A binder for the bacterial putative septation protein SpoVG faces a chemically mixed surface. Nonpolar side chains on the target's strands lie among arginines, histidines and acidic residues, so covering the former means accommodating charges and polar groups that would otherwise be satisfied by water. The binder considered here is a nanobody of 115 residues, with both chains numbered sequentially rather than by an antibody scheme. All structures and effects on binding are computed by a structure prediction model, not measured.

Target sequence: MQIRVKIHKVYENKGAMKAVASVTVDEAFVIHGVKLIETANGRFAAMPREVRKDKDGNEVHRDVCHPVSSSARKELEDALFEAFDEAVAQKAE

Starting nanobody: QVQLVESGGGLVQAGGSLRLSCAASGFPFGYNWMYWYRQAPGKEREWVAAIYGGVGYTEYADSVKGRFTISRDNAKNTVYLQMNSLKPEDTAVYYCYVDYYGPYWGQGTQVTVSA

Predicted starting complex, target first:
């Protein structure tokens, strides 16, 4: 799976939220609004989420999209983390 | 298939505590948000708390922040809601929820907080 990441913002004082990015998959789809979340226990890619009504009218959260395998999630997260680390390093120059 | 089973509800006096459990199966537990919702009689179901899989990142509704703690046990595929300093306003049916190719709810567990 080919993953390309564009970091749009790097945050310094937004708690666990460290970055917002767009992720291009296989030169074919772009996912906007992917966030890098970092805690003391590690970091992960948070997919864009929406609030919508289910068939019974209840408001529920759901990921707009997500990786469907552990290997796909790892590839996406590795690419996001690398792009973030590069963006932070360039900002320090 | 996705299955969610809540337990741990009951009757408790105001100021008391309860711990709810949600046993989950049928989806990749470590890669999903898990949610608690609640529904009081005559009211819309409302979000209470959320936790993200492997790193245990948590979010809370303002009404429960500081009183409730969501946590997880990955070995048991179980999410918990520790409810402290309970108020009569917390009386509701509590539901575990996940979106995994569509919404899935547990059966709910009743929490009743008496004055």
């Amino acid at each position: 799976m080919q993953i390309r990441v564009k970091i749009h913002k790097v945050y310094e004082n937004k708690g666990a939220m460290k970055a917002v990015a767009s992720v291009t998959v296989d030169e074919a789809f772009v996912i906007h609004g992917v966030k890098l979340i970092e805690t003391a226990n590690g970091r992960f890619a948070a997919m864009p989420r929406e609030v919508r009504k289910d068939k019974d009218g209840n408001e529920v959260h759901r990921d707009v999209c997500h990786p469907v395998s552990s290997s796909a999630r790892k590839e996406l997260e590795d690419a996001l983390f690398e792009a973030f680390d590069e963006a932070v390093a360039q900002k320090a120059e | 298939q996705v299955q969610l089973v809540e337990s741990g509800g009951g009757l408790v006096q105001a100021g008391g505590s309860l711990r709810l459990s949600c046993a989950a199966s049928g989806f990749p537990f470590g890669y999903n948000w898990m949610y608690w919702y609640r529904q009081a009689p005559g009211k819309e179901r409302e979000w209470v708390a959320a936790i993200y899989g492997g790193v245990g990142y948590t979010e809370y509704a303002d009404s429960v922040k500081g009183r409730f703690t969501i946590s997880r046990d990955n070995a048991k595929n179980t999410v918990y809601l520790q409810m402290n300093s309970l108020k009569p306003e917390d009386t509701a049916v509590y539901y575990c929820y996940v979106d995994y190719y569509g919404p899935y709810w547990g059966q709910g567990t009743q929490v009743t907080v008496s004055a």

The first mutant combines Y31P in CDR1 with V55I in CDR2. In the starting design, Y31 lies against the target's helical residues S70 and R73, and V55 against its G42 and F44. The pair merits attention, because it improves predicted binding, and the mutant becomes the current lead. P31 retains only R73, I55 keeps both of valine's partners, and the binder's Y57 loses touch with the target's T39. The larger isoleucine may cover F44 better, but the contacts show no clear gain and neither mutation is tested alone.

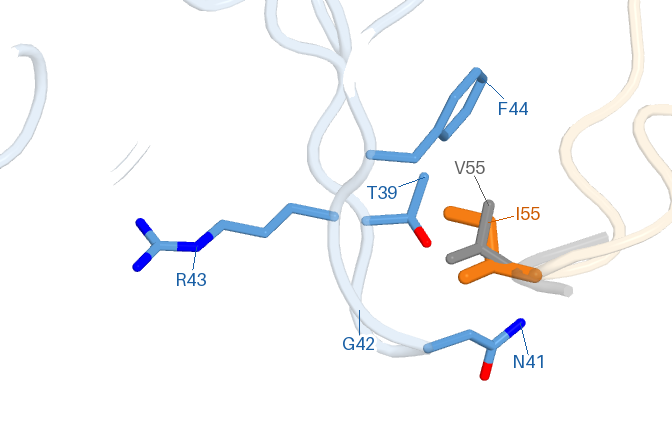
V55I beside the target's G42 and F44, with the old side chain in gray, the new one in orange and target residues in blue. Here and below, any dashes link polar atoms that lie close in one sampled model; the text goes by what most predictions agree on, which may be fewer bonds.

The next mutant adds G30R, Y52W and Y97N. G30 in CDR1 has no steady partner, Y52 in CDR2 rests on the target's F44, and Y97 in CDR3 touches the target's V60 and hydrogen-bonds to its H61 backbone. With these modifications predicted affinity rises, and all three are carried forward. Neither R30 nor N97 holds a steady contact, but W52 spans F44 and R73, and the binder's W33 gains a hydrogen bond to the target's D63. A broad indole plausibly suits adjacent aromatic and cationic partners, although the credit cannot be divided.

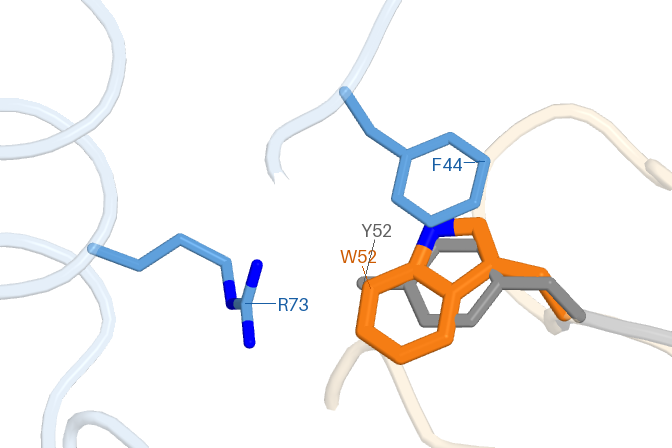
Y52W with the target's F44 and R73.

R30Q and Y57H replace an arginine with no steady partner and a CDR2 tyrosine that covers the target's A16, I37 and F44. Under these mutations, computed affinity goes down, and the current lead stands. Q30 likewise makes no lasting contact, while H57 keeps I37 and F44 but loses A16. The smaller, more polar ring is probably a poorer cover for this nonpolar patch.

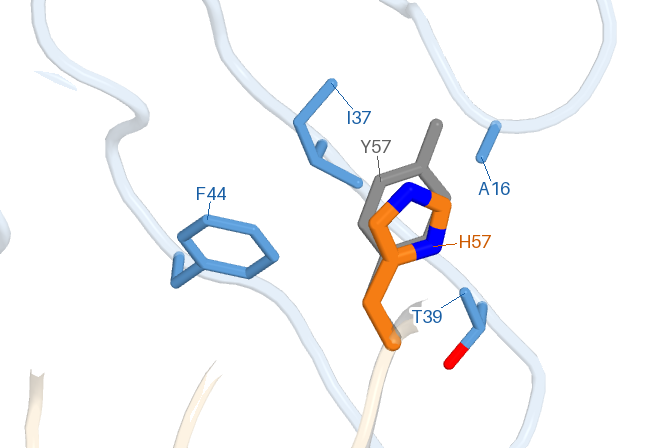
Y57H with the target's A16, I37, T39 and F44.

D99Y alone alters a CDR3 aspartate that lies against the target's R62 and forms a salt bridge with it. The model estimates that binding is diminished, so D99 stays. Y99 touches both V60 and R62 of the target but cannot pair with the charge, and a backbone hydrogen bond from the binder's R45 to the target's E59 disappears. The added packing apparently fails to repay these losses.

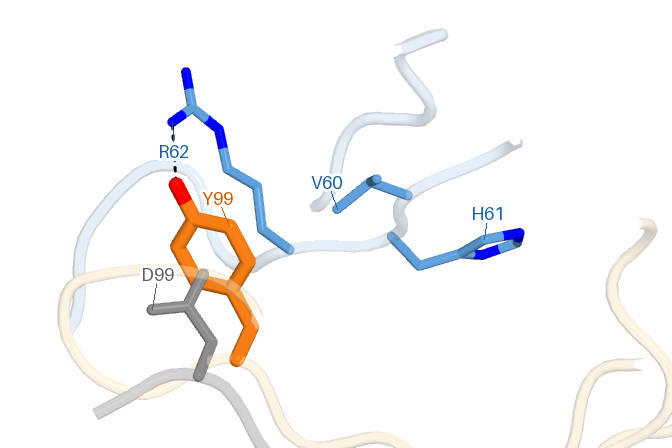
D99Y with the target's V60, H61 and R62.

P31G, also made alone, removes the proline ring that rests on the target's R73. There is reason to expect stronger binding, and this mutant becomes the current lead. G31 only grazes R73, but in CDR3 Y100 gains a hydrogen bond to the backbone of the target's V68. Relieving proline's backbone constraint may let the loops settle more favorably.

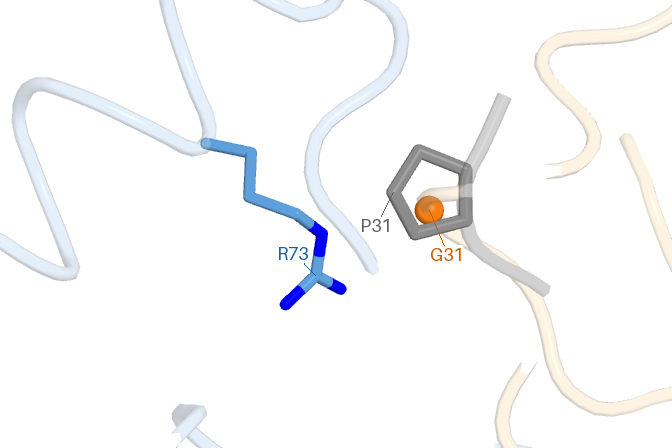
P31G beside the target's R73.

Y35F, D99Y and Y100D alter three sites together. Y35 in CDR1 lies on the target's H61, D99 pairs with its R62, and Y100 touches its H66 and bonds to its V68 backbone. The combination is instructive, because it severely impairs predicted binding, and it is set aside. The model cannot place this mutant with confidence, so its contacts are unknown. D99Y is unfavorable by itself, and losing the hydroxyl at 35 or the ring at 100 may compound the damage.

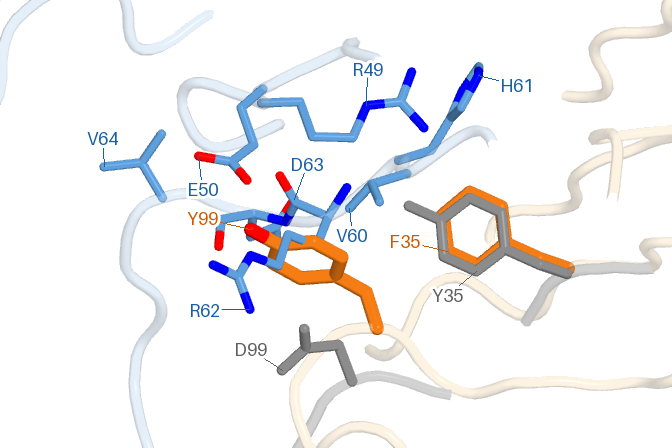
D99Y and Y35F, overlaid on the earlier design's pose, near the target's R49, H61 and R62.

In the current lead, Y57 covers the target's A16, I37, T39 and F44, and Y101 in CDR3 touches its V68. When the binder is modified by Y57D and Y101R, predicted affinity falls sharply, and both tyrosines are retained. No reliable arrangement of the complex emerges. Each mutation brings a charge to a largely nonpolar surface, where shedding water is likely to be costly.

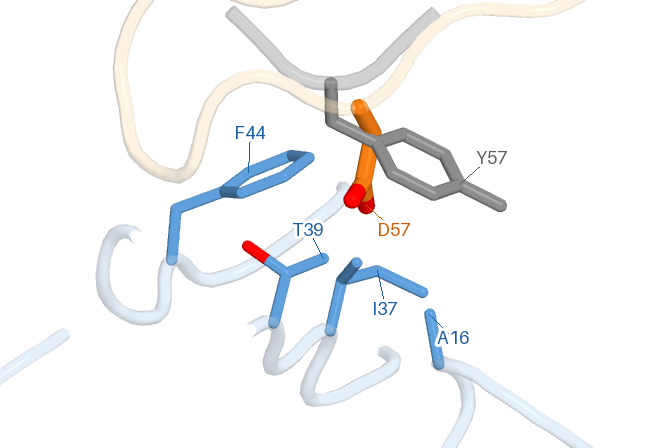
Y57D, overlaid on the earlier design's pose, with the target's A16, I37, T39 and F44.

I55R, Y57R and D99S replace the isoleucine lying on the target's N41, G42 and F44, the tyrosine sharing F44 with it, and the aspartate paired with the target's R62. Under this set, modelled affinity drops steeply, leaving the current lead unchanged. The binding geometry is too uncertain to interpret. Two positive charges over the nonpolar patch and a missing salt bridge are each plausible causes.

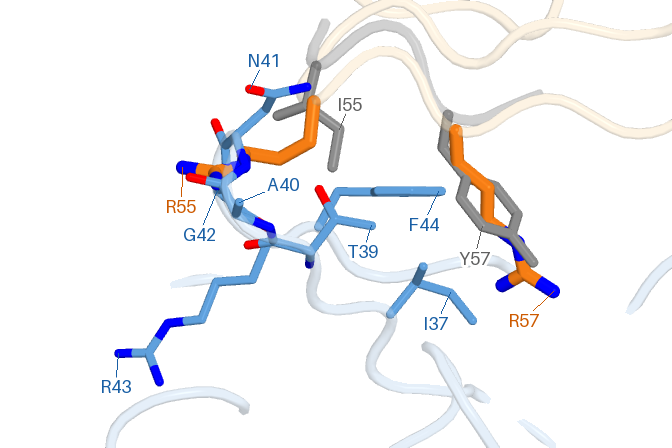
I55R and Y57R, overlaid on the earlier design's pose, near the target's I37, N41, G42 and F44.

Y35S and Y100R remove the tyrosine resting on the target's H61 and the one engaging its H66 and V68. The model estimates weaker binding, and neither is kept. S35 has no steady partner, whereas R100 still touches H66 and bonds to the backbone of the target's P67. Two salt bridges also vanish, from the binder's E59 to the target's R49 and from its D99 to the target's R62, which suggests a disturbance extending beyond the mutated sites.

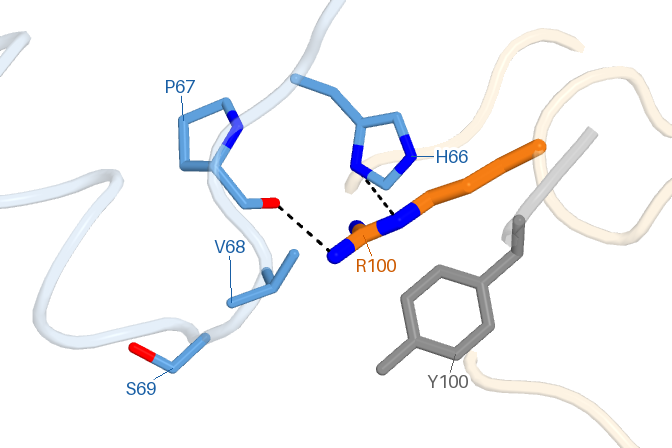
Y100R with the target's H66, P67 and V68.

G31I and Y100L change the glycine that grazes the target's R73 and the tyrosine that touches its H66 and bonds to its V68 backbone. Binding is expected to be stronger, and both mutations enter the current lead. I31 lies across the target's S69, S70 and R73, while L100 makes a backbone hydrogen bond to H66. Isoleucine may fit the start of the helix without proline's constraint, though the leucine could equally contribute.

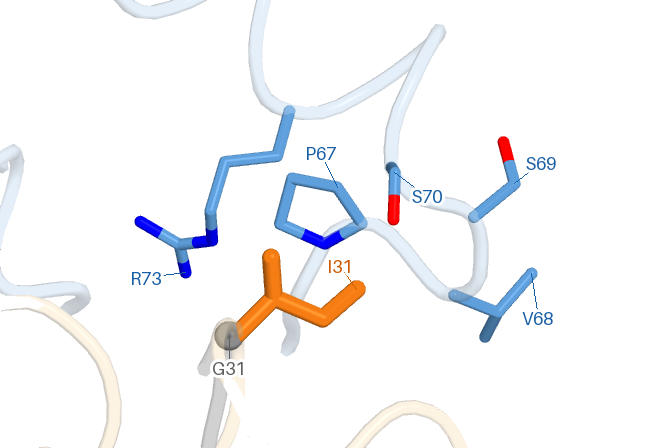
G31I with the target's S69, S70 and R73.

I55D and Y57L alter the two CDR2 residues that share the target's F44, the first also touching N41 and G42 and the second A16, I37 and T39. The pair is informative, because it greatly weakens predicted binding, and it is discarded. The model finds no dependable placement. Aspartate probably suits this surface poorly, and leucine, though nonpolar, may lack the reach and flat face of tyrosine.

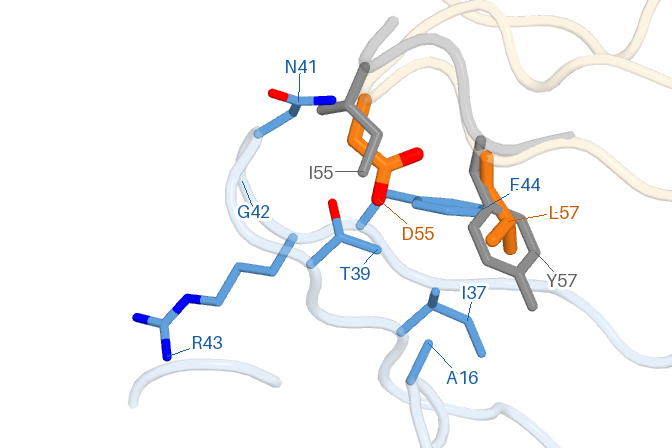
I55D and Y57L, overlaid on the earlier design's pose, near the target's A16, I37, G42 and F44.

D99S and L100T act on neighbors in CDR3, one salt-bridged to the target's R62 and the other bonded through the backbone to its H66. With these substitutions computed affinity falls markedly, so the current lead remains. S99 touches R62 and bonds to the target's H61 backbone, and T100 keeps the bond to H66 and packs against it. The salt bridge is gone, however, as are the contacts of the binder's I31 with the target's S69 and of Y101 with the target's V68. A neutral hydrogen bond seems an inadequate substitute for the charge pair.

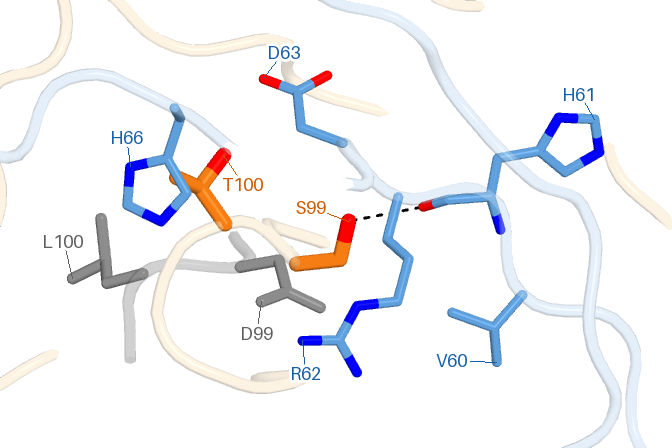
D99S and L100T with the target's H61, R62 and H66.

E59W and D99E change two acidic residues of the binder, E59 in CDR2 and D99, which pair with the target's R49 and R62 respectively. Under these mutations, predicted affinity goes down drastically, and neither is adopted. No trustworthy structure of the complex results. Tryptophan cannot form the first salt bridge, and the longer glutamate may misalign the second, but their effects cannot be separated.

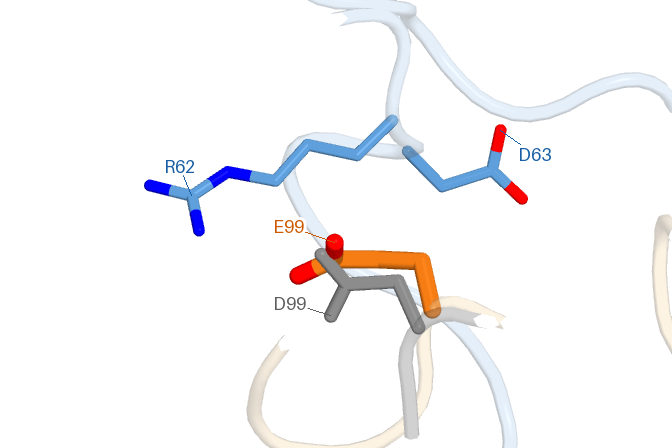
D99E, overlaid on the earlier design's pose, with the target's R62 and D63.

Y35W alone enlarges the ring that rests on the target's H61. The model estimates essentially no change in binding, and the current lead keeps its tyrosine. W35 reaches the target's R49 and R62 as well as H61. The position evidently has room for a larger aromatic, but the extra contacts bring no apparent benefit.

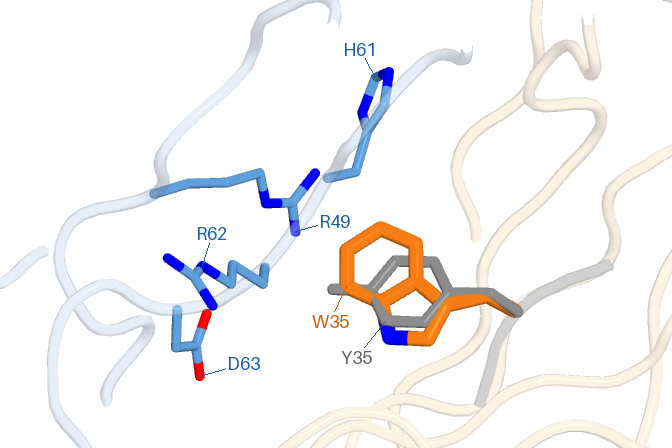
Y35W with the target's R49, H61 and R62.

L100N and Y101F replace the leucine with a backbone bond to the target's H66 and the tyrosine lying on its V68. There is reason to expect weaker binding, so both are rejected. N100 only brushes H66, while F101 touches H66 and V68. Since the ring at 101 keeps its partner, the lost backbone bond is the more visible explanation, although the missing hydroxyl may also matter.

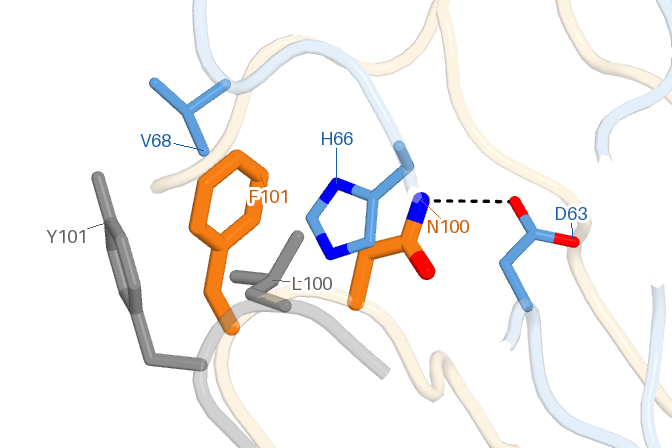
Y101F and L100N with the target's D63, H66 and V68.

W52Y and I55W change the tryptophan spanning the target's F44 and R73 and the isoleucine on its N41, G42 and F44. This exchange is of interest, because it impairs modelled binding, and it is not carried forward. Y52 keeps both partners and hydrogen-bonds to R73, and W55 adds the target's R43. These contacts do not explain the decline, though the large ring may simply fit better at 52 than at 55.

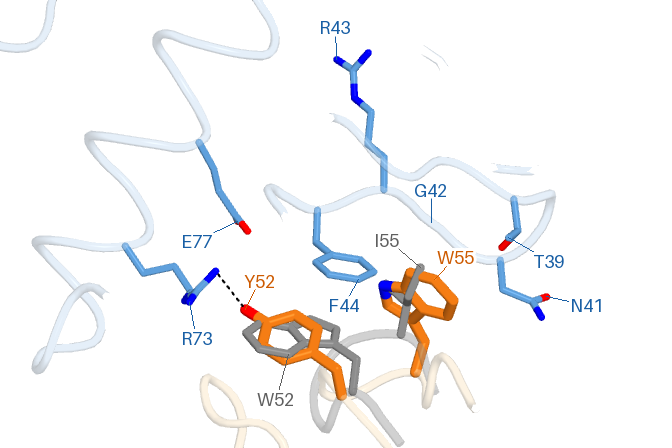
I55W and W52Y with the target's G42, R43, F44 and R73.

Y35Q, I55E and Y57E replace the ring on the target's H61 and the two residues covering the patch around its I37 and F44. Modified in this way, the binder loses a great deal of predicted affinity, and the current lead is kept. Its position on the target becomes uncertain. As with the other mutants carrying a charge at 55 or 57, the cost of desolvating it against nonpolar residues is a likely contributor.

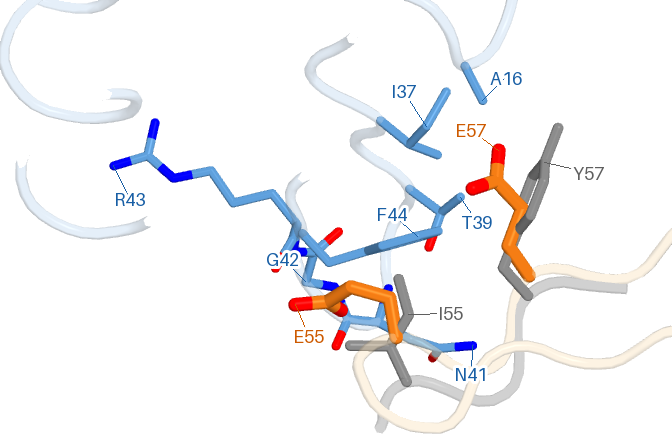
I55E and Y57E, overlaid on the earlier design's pose, near the target's A16, I37, G42 and F44.

The best design overall is therefore the mutant that introduces G31I and Y100L. It differs from the start by G30R, Y31I, Y52W, V55I, Y97N and Y100L, and is predicted to bind far better, with a confidently modelled interface.

Final nanobody: QVQLVESGGGLVQAGGSLRLSCAASGFPFRINWMYWYRQAPGKEREWVAAIWGGIGYTEYADSVKGRFTISRDNAKNTVYLQMNSLKPEDTAVYYCNVDLYGPYWGQGTQVTVSA

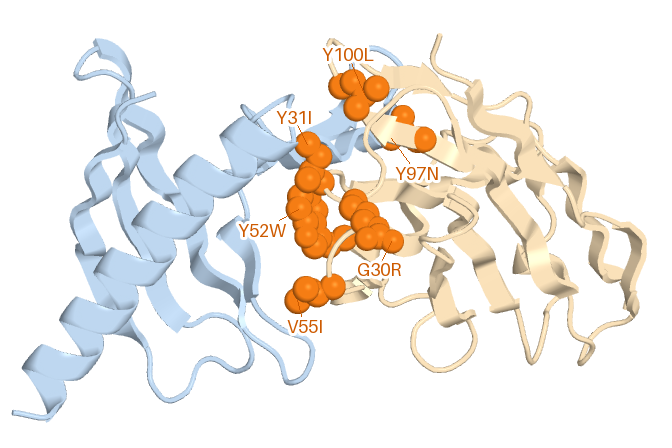
The whole final complex, with the target in pale blue, the binder in pale orange and side chains that differ from the start as orange spheres.

The predictions favor a binder that covers the target's F44 and its surroundings with tryptophan at 52, isoleucine at 55 and tyrosine at 57, and that meets the target's R49 and R62 with glutamate at 59 and aspartate at 99. They also favor a tyrosine or tryptophan at 35 against the target's H61, isoleucine at 31 against its helix, leucine at 100 with a backbone bond to its H66, and tyrosine at 101 on its V68. The binder's framework residues Y37, R45 and W47 complete the interface along the target's N58 to H61, partly through backbone hydrogen bonds. The changes to avoid are charges at 55 or 57, a smaller side chain at 57, and loss of either salt bridge, with the caveat that only the preference for aspartate at 99, among these, rests on a single mutation. Additional contacts alone are no guarantee of better predicted binding to this surface.